Researcher: This site on a DUF2867 domain-containing protein mixes aromatic and aliphatic side chains with several arginines. A binder has to cover the oily surface while accommodating the positive charges.

The target is: MNIAALPRIDEHMTVVAAEGGAVWHALGETLEQSFGRPRSTRYARLVGVADRTASGPRPLAAGSAFPGFRVADAVPGRELVLVGRHHFSTYALVFRLEEATPGRTRLRAEARARFPGPGGALYRLLVIGTGAHALLTGRLLAAVRRRAEQVR

The starting minibinder, 68 residues long, is: MSLREQLRVFAAVLEAWREVLEYERRRAERRARGEDEDDEEEEEEEREEEADVIELFPHMFYAPGRLQ

Co-folded model of the target and the binder:
Amino acid sequence: MNIAALPRIDEHMTVVAAEGGAVWHALGETLEQSFGRPRSTRYARLVGVADRTASGPRPLAAGSAFPGFRVADAVPGRELVLVGRHHFSTYALVFRLEEATPGRTRLRAEARARFPGPGGALYRLLVIGTGAHALLTGRLLAAVRRRAEQVR
Amino acid sequence: MSLREQLRVFAAVLEAWREVLEYERRRAERRARGEDEDDEEEEEEEREEEADVIELFPHMFYAPGRLQ
């Protein structure tokens, strides 16, 4: 998949009081804990979710998979690229780490996606236009930050 | 994908969004009260609730597989 061809949706960032290795580890654990969690019956009923298909290498590397995503590329301590596709969207979520100052790491999450057709346009409105994607991305980064800073 | 299937997906997205909004409302209420956030057990419960909401992320926005 050529992620550069996907339109950019948004970018979120946070500065984490931890070194890049610790932030990388926390990112992987947060994704495993949140994206790979067994679904509760309550949440499954609410959202109509298909069974999970978590598979591939752990720690996360190219070929690792979660429900809805696979890891297209992983450069430990620097970049993690998640990609996926369904009926309404083709999408990528790119995490990048860089040193902000000694002992502090800047963590960025960039979302890219296309939403083809009228169904895709409506889906985009419901998930992007409402602000739901931005809110949940912020929650995800906060969880990574908390985990990374808690371990240090 | 049939119209019925598409409407079912959109309804599921709306329900997931409603759950996220309810979580944010509860979180805002806890913050307004302040002192309950010092409780280590409450902090653990908040982390679990946050993880439950973040779990909606891949299913709500990047719905896989069966919803093609």

Modeller: All structures and binding effects here are computed predictions, with no experimental measurement behind them.

Researcher: What does F61L do in the binder's second helix?

Modeller: Predicted binding is essentially unchanged, so the starting design stays. Leucine loses Phe61's backbone hydrogen bond to target His86, but still touches Val127 and His133 and adds Ala132 and Leu136. This largely nonpolar patch seems not to require a ring.

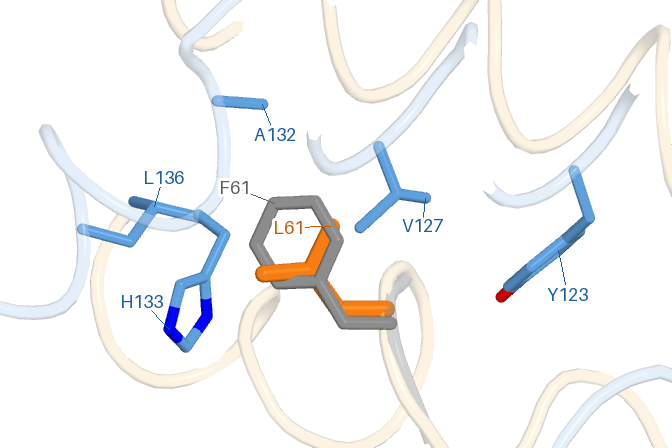
F61L, with the old side chain gray, the new one orange, and target residues including Val127, Ala132 and His133 blue. These views use one predicted model apiece and draw its polar contacts as dashes; a bond that most other predictions lack is treated as absent in the text.

Researcher: And Q68V, at the end of the tail?

Modeller: It makes no appreciable difference to predicted binding and is not kept. Gln68 only grazes target His87, and valine finds no lasting partner, so there is probably little to lose.

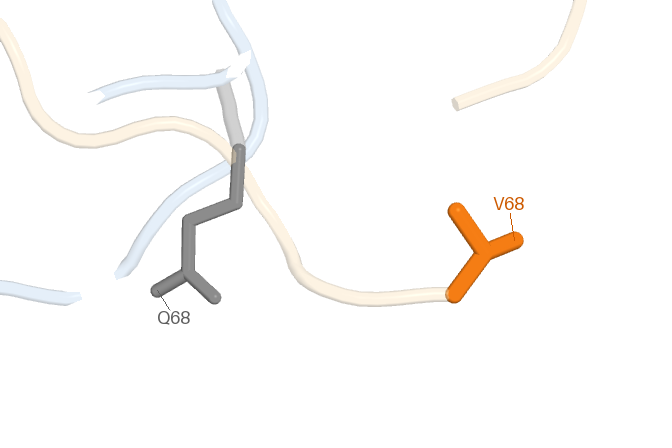
Q68V, with the old binder overlaid on the new pose and no target residue near enough to draw.

Researcher: What about M1R+E24D+L67K?

Modeller: The predicted effect is negative, and the complex is too uncertain to describe. Originally Met1 lies against target His87 and Phe88, Glu24 touches Leu135 and pairs with Arg139, and Leu67 brushes His87. Adding charges near the rings or shortening the acid could hurt, but their effects cannot be separated.

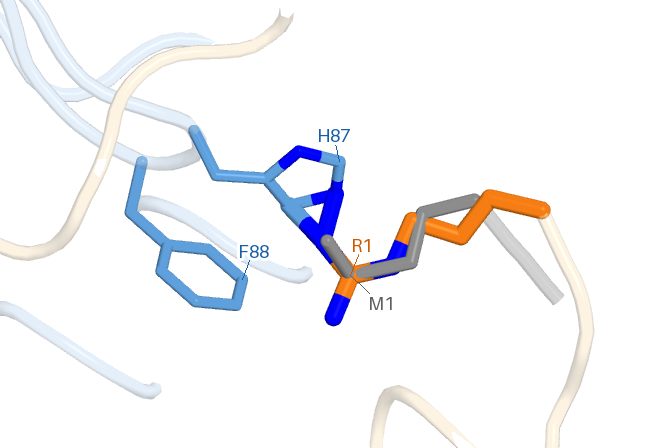
M1R beside target His87 and Phe88.

Researcher: How does F10W+V53W+A63N fare?

Modeller: It is a far poorer predicted binder, again without a reliable placement. In the starting design, Phe10 sits among target Phe88, Gly119, Leu122, Tyr123 and Leu126, Val53 skims Leu136, and Ala63 meets His86. Every replacement is larger, so crowding is plausible, though none can be singled out.

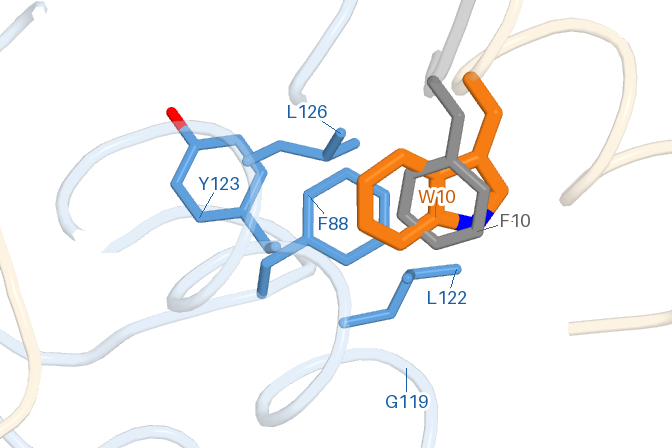
F10W with target Phe88, Gly119, Leu122, Tyr123 and Leu126.

Researcher: Does L56F, in the second helix, change anything?

Modeller: Predicted binding stays level, and Leu56 remains. Both side chains rest against target Tyr43, which apparently accepts either hydrophobic shape.

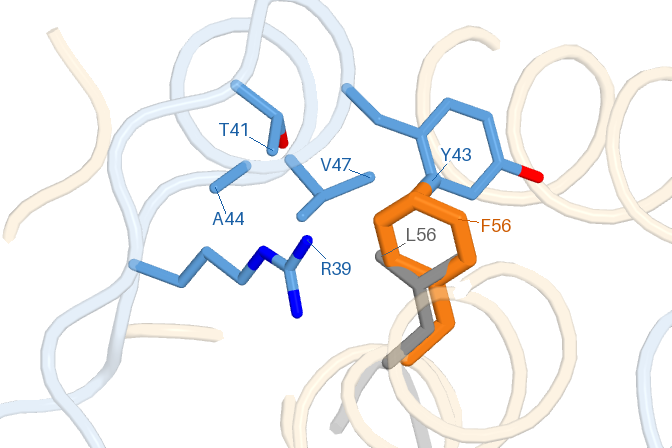
L56F near target Arg39, Tyr43 and Val47.

Researcher: What happens with V53T+E55Q+P58M in that helix?

Modeller: This variant is a better predicted binder and becomes the best design so far. The binder shifts on the target. Thr53 hydrogen-bonds to target Tyr43, where valine only skimmed Leu136. Gln55 trades glutamate's salt bridge with target Arg39 for hydrogen bonds to the backbone of Gln33 and Gly36. Met58 keeps proline's contact with target Phe35 and adds Ser34. Any of these could contribute.

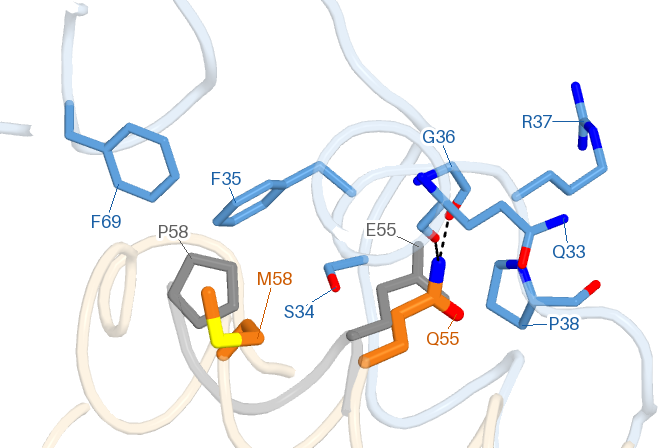
E55Q and P58M beside target Gln33, Ser34, Phe35 and Gly36.

Researcher: On that new background, what about E15D+E49D+F61Y?

Modeller: The predicted effect is neutral, and the set is dropped. Asp15 touches target Leu46 more than glutamate does, while position 49 stays marginal near Tyr43. Tyr61 retains the backbone bonds to target His86 and Tyr123 and the contact with Val127, exchanging His133 for Ala132. Preserving the charges and the ring may explain the tolerance.

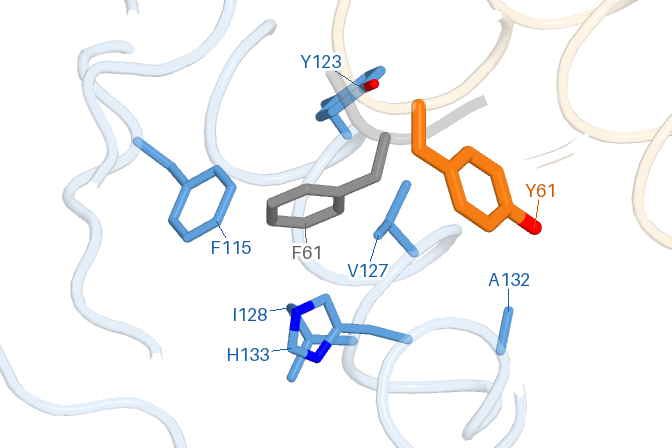
F61Y among target Tyr123, Val127, Ala132 and His133.

Researcher: And M60W, in the second helix?

Modeller: It is predicted to impair binding. Tryptophan keeps methionine's backbone bond to target Tyr123 and reaches Leu46, while the binder's Gln68 loses target Gly48. The bulky ring may disturb its surroundings, but the contacts give no clear explanation.

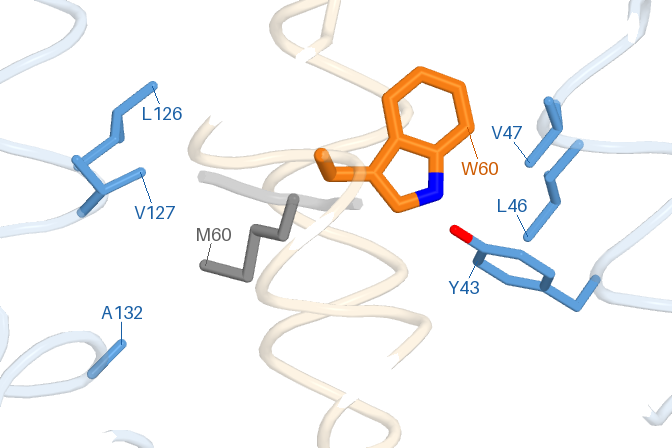
M60W near target Tyr43, Leu46, Val47 and Val127.

Researcher: What does lengthening an acid with D52E do?

Modeller: Predicted binding hardly moves, so Asp52 stays. Aspartate hydrogen-bonds to target Ser40 and the backbone of Arg39 and Ser40, whereas glutamate retains only the contact with Tyr43. Those bonds look dispensable, or their loss is offset.

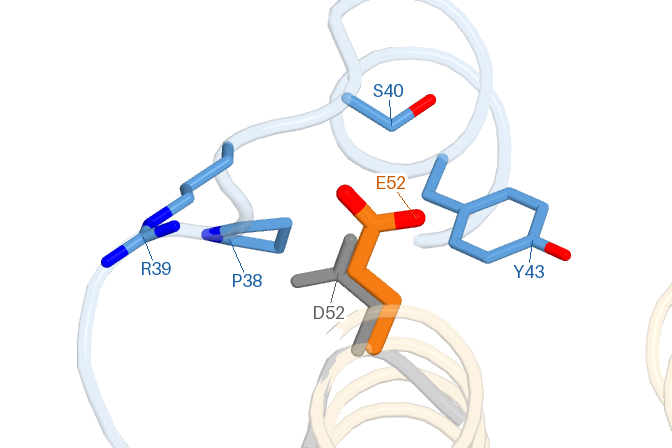
D52E beside target Pro38, Arg39, Ser40 and Tyr43.

Researcher: How about E19A, in the first helix?

Modeller: That gives a poorer predicted binder. Glu19 lies across target Tyr43 and Leu46, while alanine scarcely reaches Tyr43, and the binder's Thr53 loses its bond to that tyrosine. Glutamate's length probably helps cover this patch, and its charge may suit target Arg42 nearby.

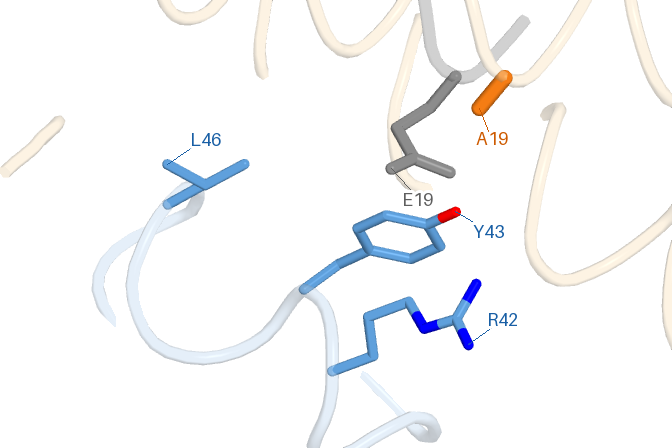
E19A with target Arg42, Tyr43 and Leu46.

Researcher: And F10V, earlier in that helix?

Modeller: The predicted effect is negative. Valine keeps target Leu126 but gives up Phe88, Gly119, Leu122 and Tyr123. It is likely too small to span this hydrophobic surface. The variant containing tryptophan also fares poorly, so size alone may not suffice, although other substitutions cloud that comparison.

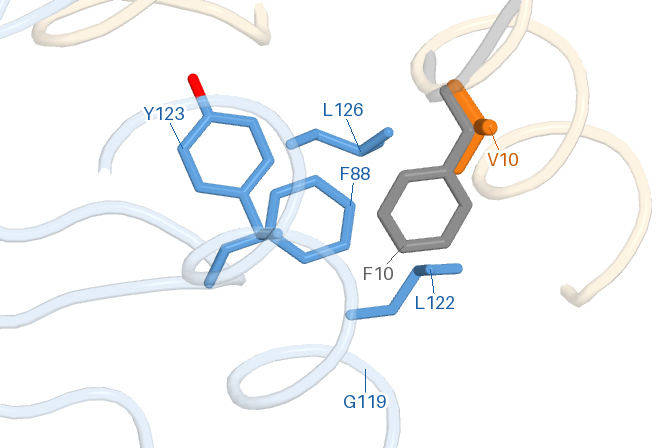
F10V facing target Phe88, Leu122, Tyr123 and Leu126.

Researcher: What comes of E15M, also in the first helix?

Modeller: It is predicted to impair binding. Methionine settles against target Leu46, which glutamate only brushes, so the contacts don't explain the decline. Aspartate also touches Leu46 in a neutral variant, suggesting that negative charge matters on this arginine-rich target.

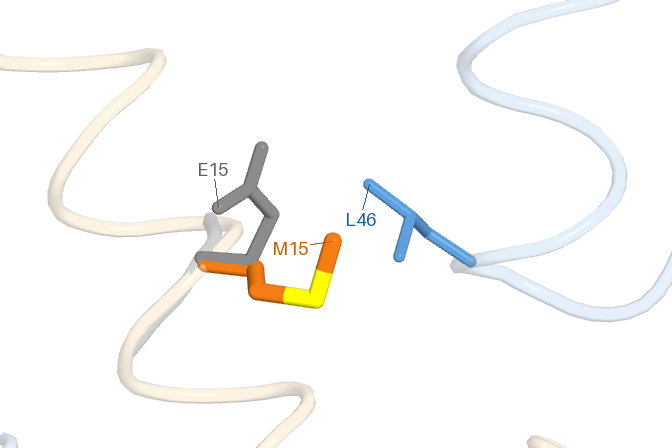
E15M next to target Leu46.

Researcher: What about exchanging rings with Y62H?

Modeller: The predicted effect is strongly negative. Tyr62 nestles against target Phe35, Phe69 and Tyr91 and hydrogen-bonds to His133. Histidine holds on to Tyr91 alone, including the backbone bond, and the binder shifts. A smaller, more polar ring presumably cannot fill this aromatic pocket or reach across it to His133.

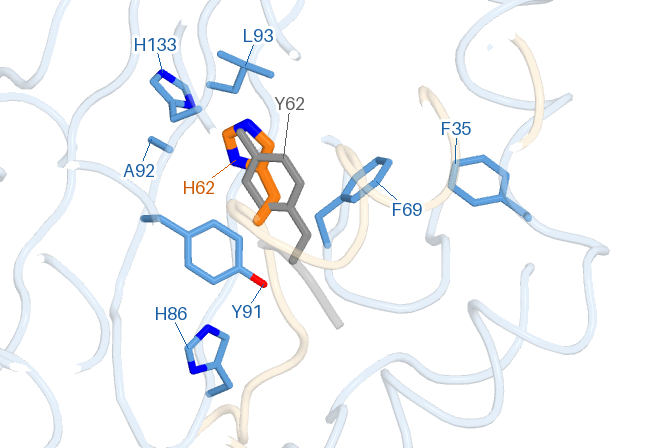
Y62H among target Phe35, Phe69, Tyr91 and His133.

Researcher: And Q55E, restoring the original residue?

Modeller: The reversal is a poorer predicted binder. Glutamate touches target Ser34 and Arg39 but loses the bonds to the backbone of Gln33 and Gly36. Glutamine's amide can donate hydrogen bonds to carbonyls, which a carboxylate cannot. This suggests Gln55 contributes to the earlier gain, without ruling out its companions.

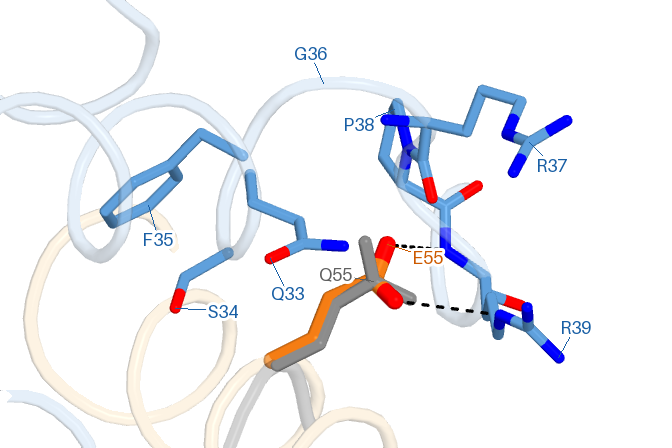
Q55E beside target Gln33, Ser34, Gly36 and Arg39.

Researcher: Does R27Q, in the first helix, matter?

Modeller: Predicted binding is about the same, and Arg27 stays. It touches target Arg139 despite their like charges, while glutamine makes no persistent contact. Relief from repulsion may cancel the lost packing.

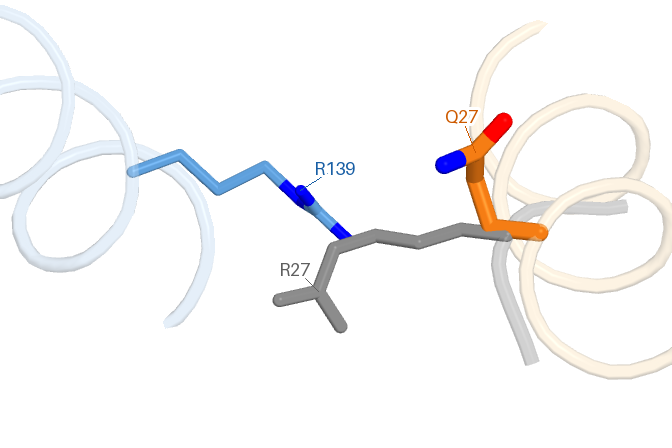
R27Q near target Arg139.

Researcher: What does H59E do in the second helix?

Modeller: It is predicted to impair binding severely. His59 lies against target Phe35 and Val47, but glutamate leaves both and only grazes Arg39. A carboxylate is probably ill suited to those nonpolar neighbours, even with arginines close by.

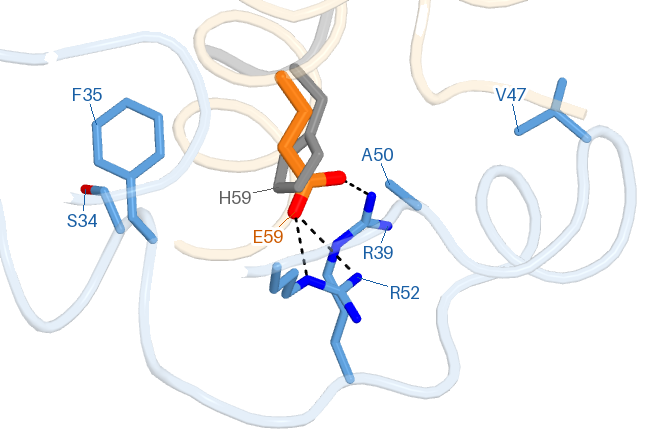
H59E with target Phe35, Arg39 and Val47.

Researcher: And removing a hydroxyl with Y23F?

Modeller: The predicted effect is positive, making this the best design so far. Either ring makes only glancing contact with target Tyr43 and Arg139, so there is no direct explanation. The gain may come from rearrangement around target Tyr43: the binder's Glu49 now hydrogen-bonds to it, while Thr53 switches from bonding to packing.

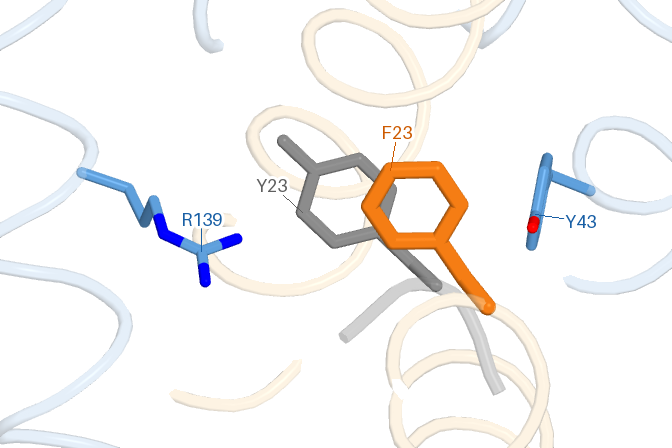
Y23F with target Tyr43 and Arg139.

Researcher: Building on that, what about F57L in the second helix?

Modeller: It is predicted to improve binding and is carried forward. Leucine meets the same target residues as phenylalanine, Ala132, Leu135 and Leu136, and the binder's Met58 now reaches Leu140. The smaller side chain may let the helix sit more snugly on this aliphatic surface.

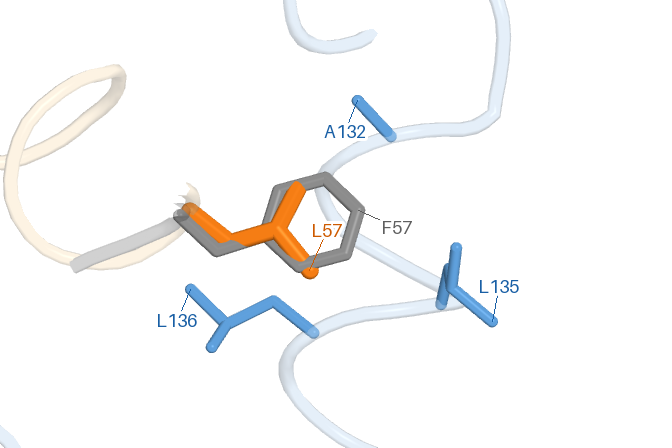
F57L against target Ala132, Leu135 and Leu136.

Researcher: How does V9I+V13M+R66A compare?

Modeller: It is a poorer predicted binder. Ile9 keeps valine's contact with target Phe88, and Met13 adds Tyr123 to Leu126. In the tail, Ala66 preserves the backbone bond to target Gly48 but loses arginine's contacts with Ala50 and Pro67. Either that loss or added bulk in the first helix could be responsible.

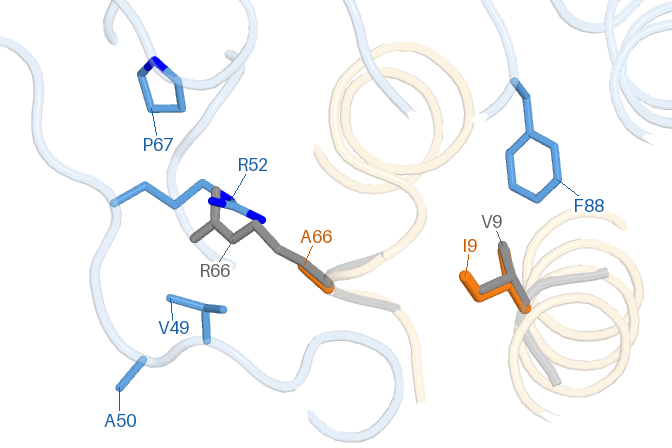
R66A and V9I with target Ala50, Pro67 and Phe88.

Researcher: Which design comes out best overall?

Modeller: The one carrying Y23F+V53T+E55Q+F57L+P58M. It is a far better predicted binder than the start, with a confidently modelled interface.

Its sequence is: MSLREQLRVFAAVLEAWREVLEFERRRAERRARGEDEDDEEEEEEEREEEADTIQLLMHMFYAPGRLQ

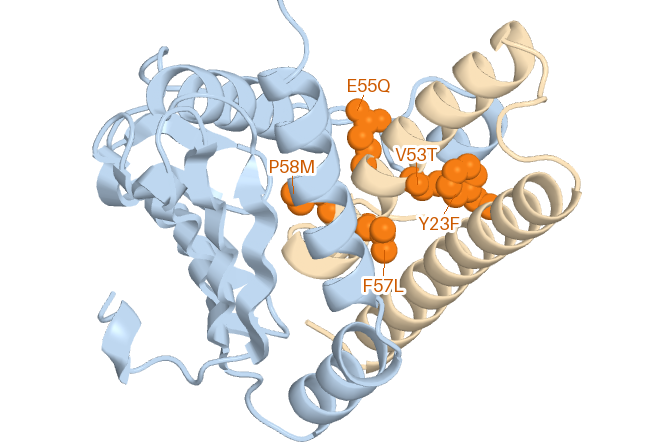
The final complex, with the target pale blue, the binder pale orange and the side chains that differ from the start as orange spheres.

Researcher: So what does this target want from a binder?

Modeller: The predictions favor well-fitted rings at binder positions 10, 59 and 62: phenylalanine between target Phe88 and Tyr123, histidine against Val47, and tyrosine beside Phe69 and Tyr91, bonding to His133. Along the target's Leu135 to Leu140 stretch, they prefer the binder's Leu57, accompanied by Met58. Binder Trp17 also covers target Thr130, Ala132 and Leu135, although no variant tests it.

Among polar binder residues, they favor an amide at 55 for the target backbone at Gln33, and acids at 15 and 19, which in the final model pair with target Arg45 and, for Glu19, Arg42 too. Phenylalanine is preferred at binder position 23, perhaps indirectly, while 56 and 61 tolerate other hydrophobic side chains.

The predictions argue against shrinking the binder's Phe10, Glu19 or Tyr62, putting methionine at 15 or tryptophan at 60, and placing glutamate at 55 or 59. Despite the target's many arginines, an acid appears to be a poor trade wherever it replaces a hydrogen-bond donor facing backbone carbonyls or a ring covering nonpolar surface.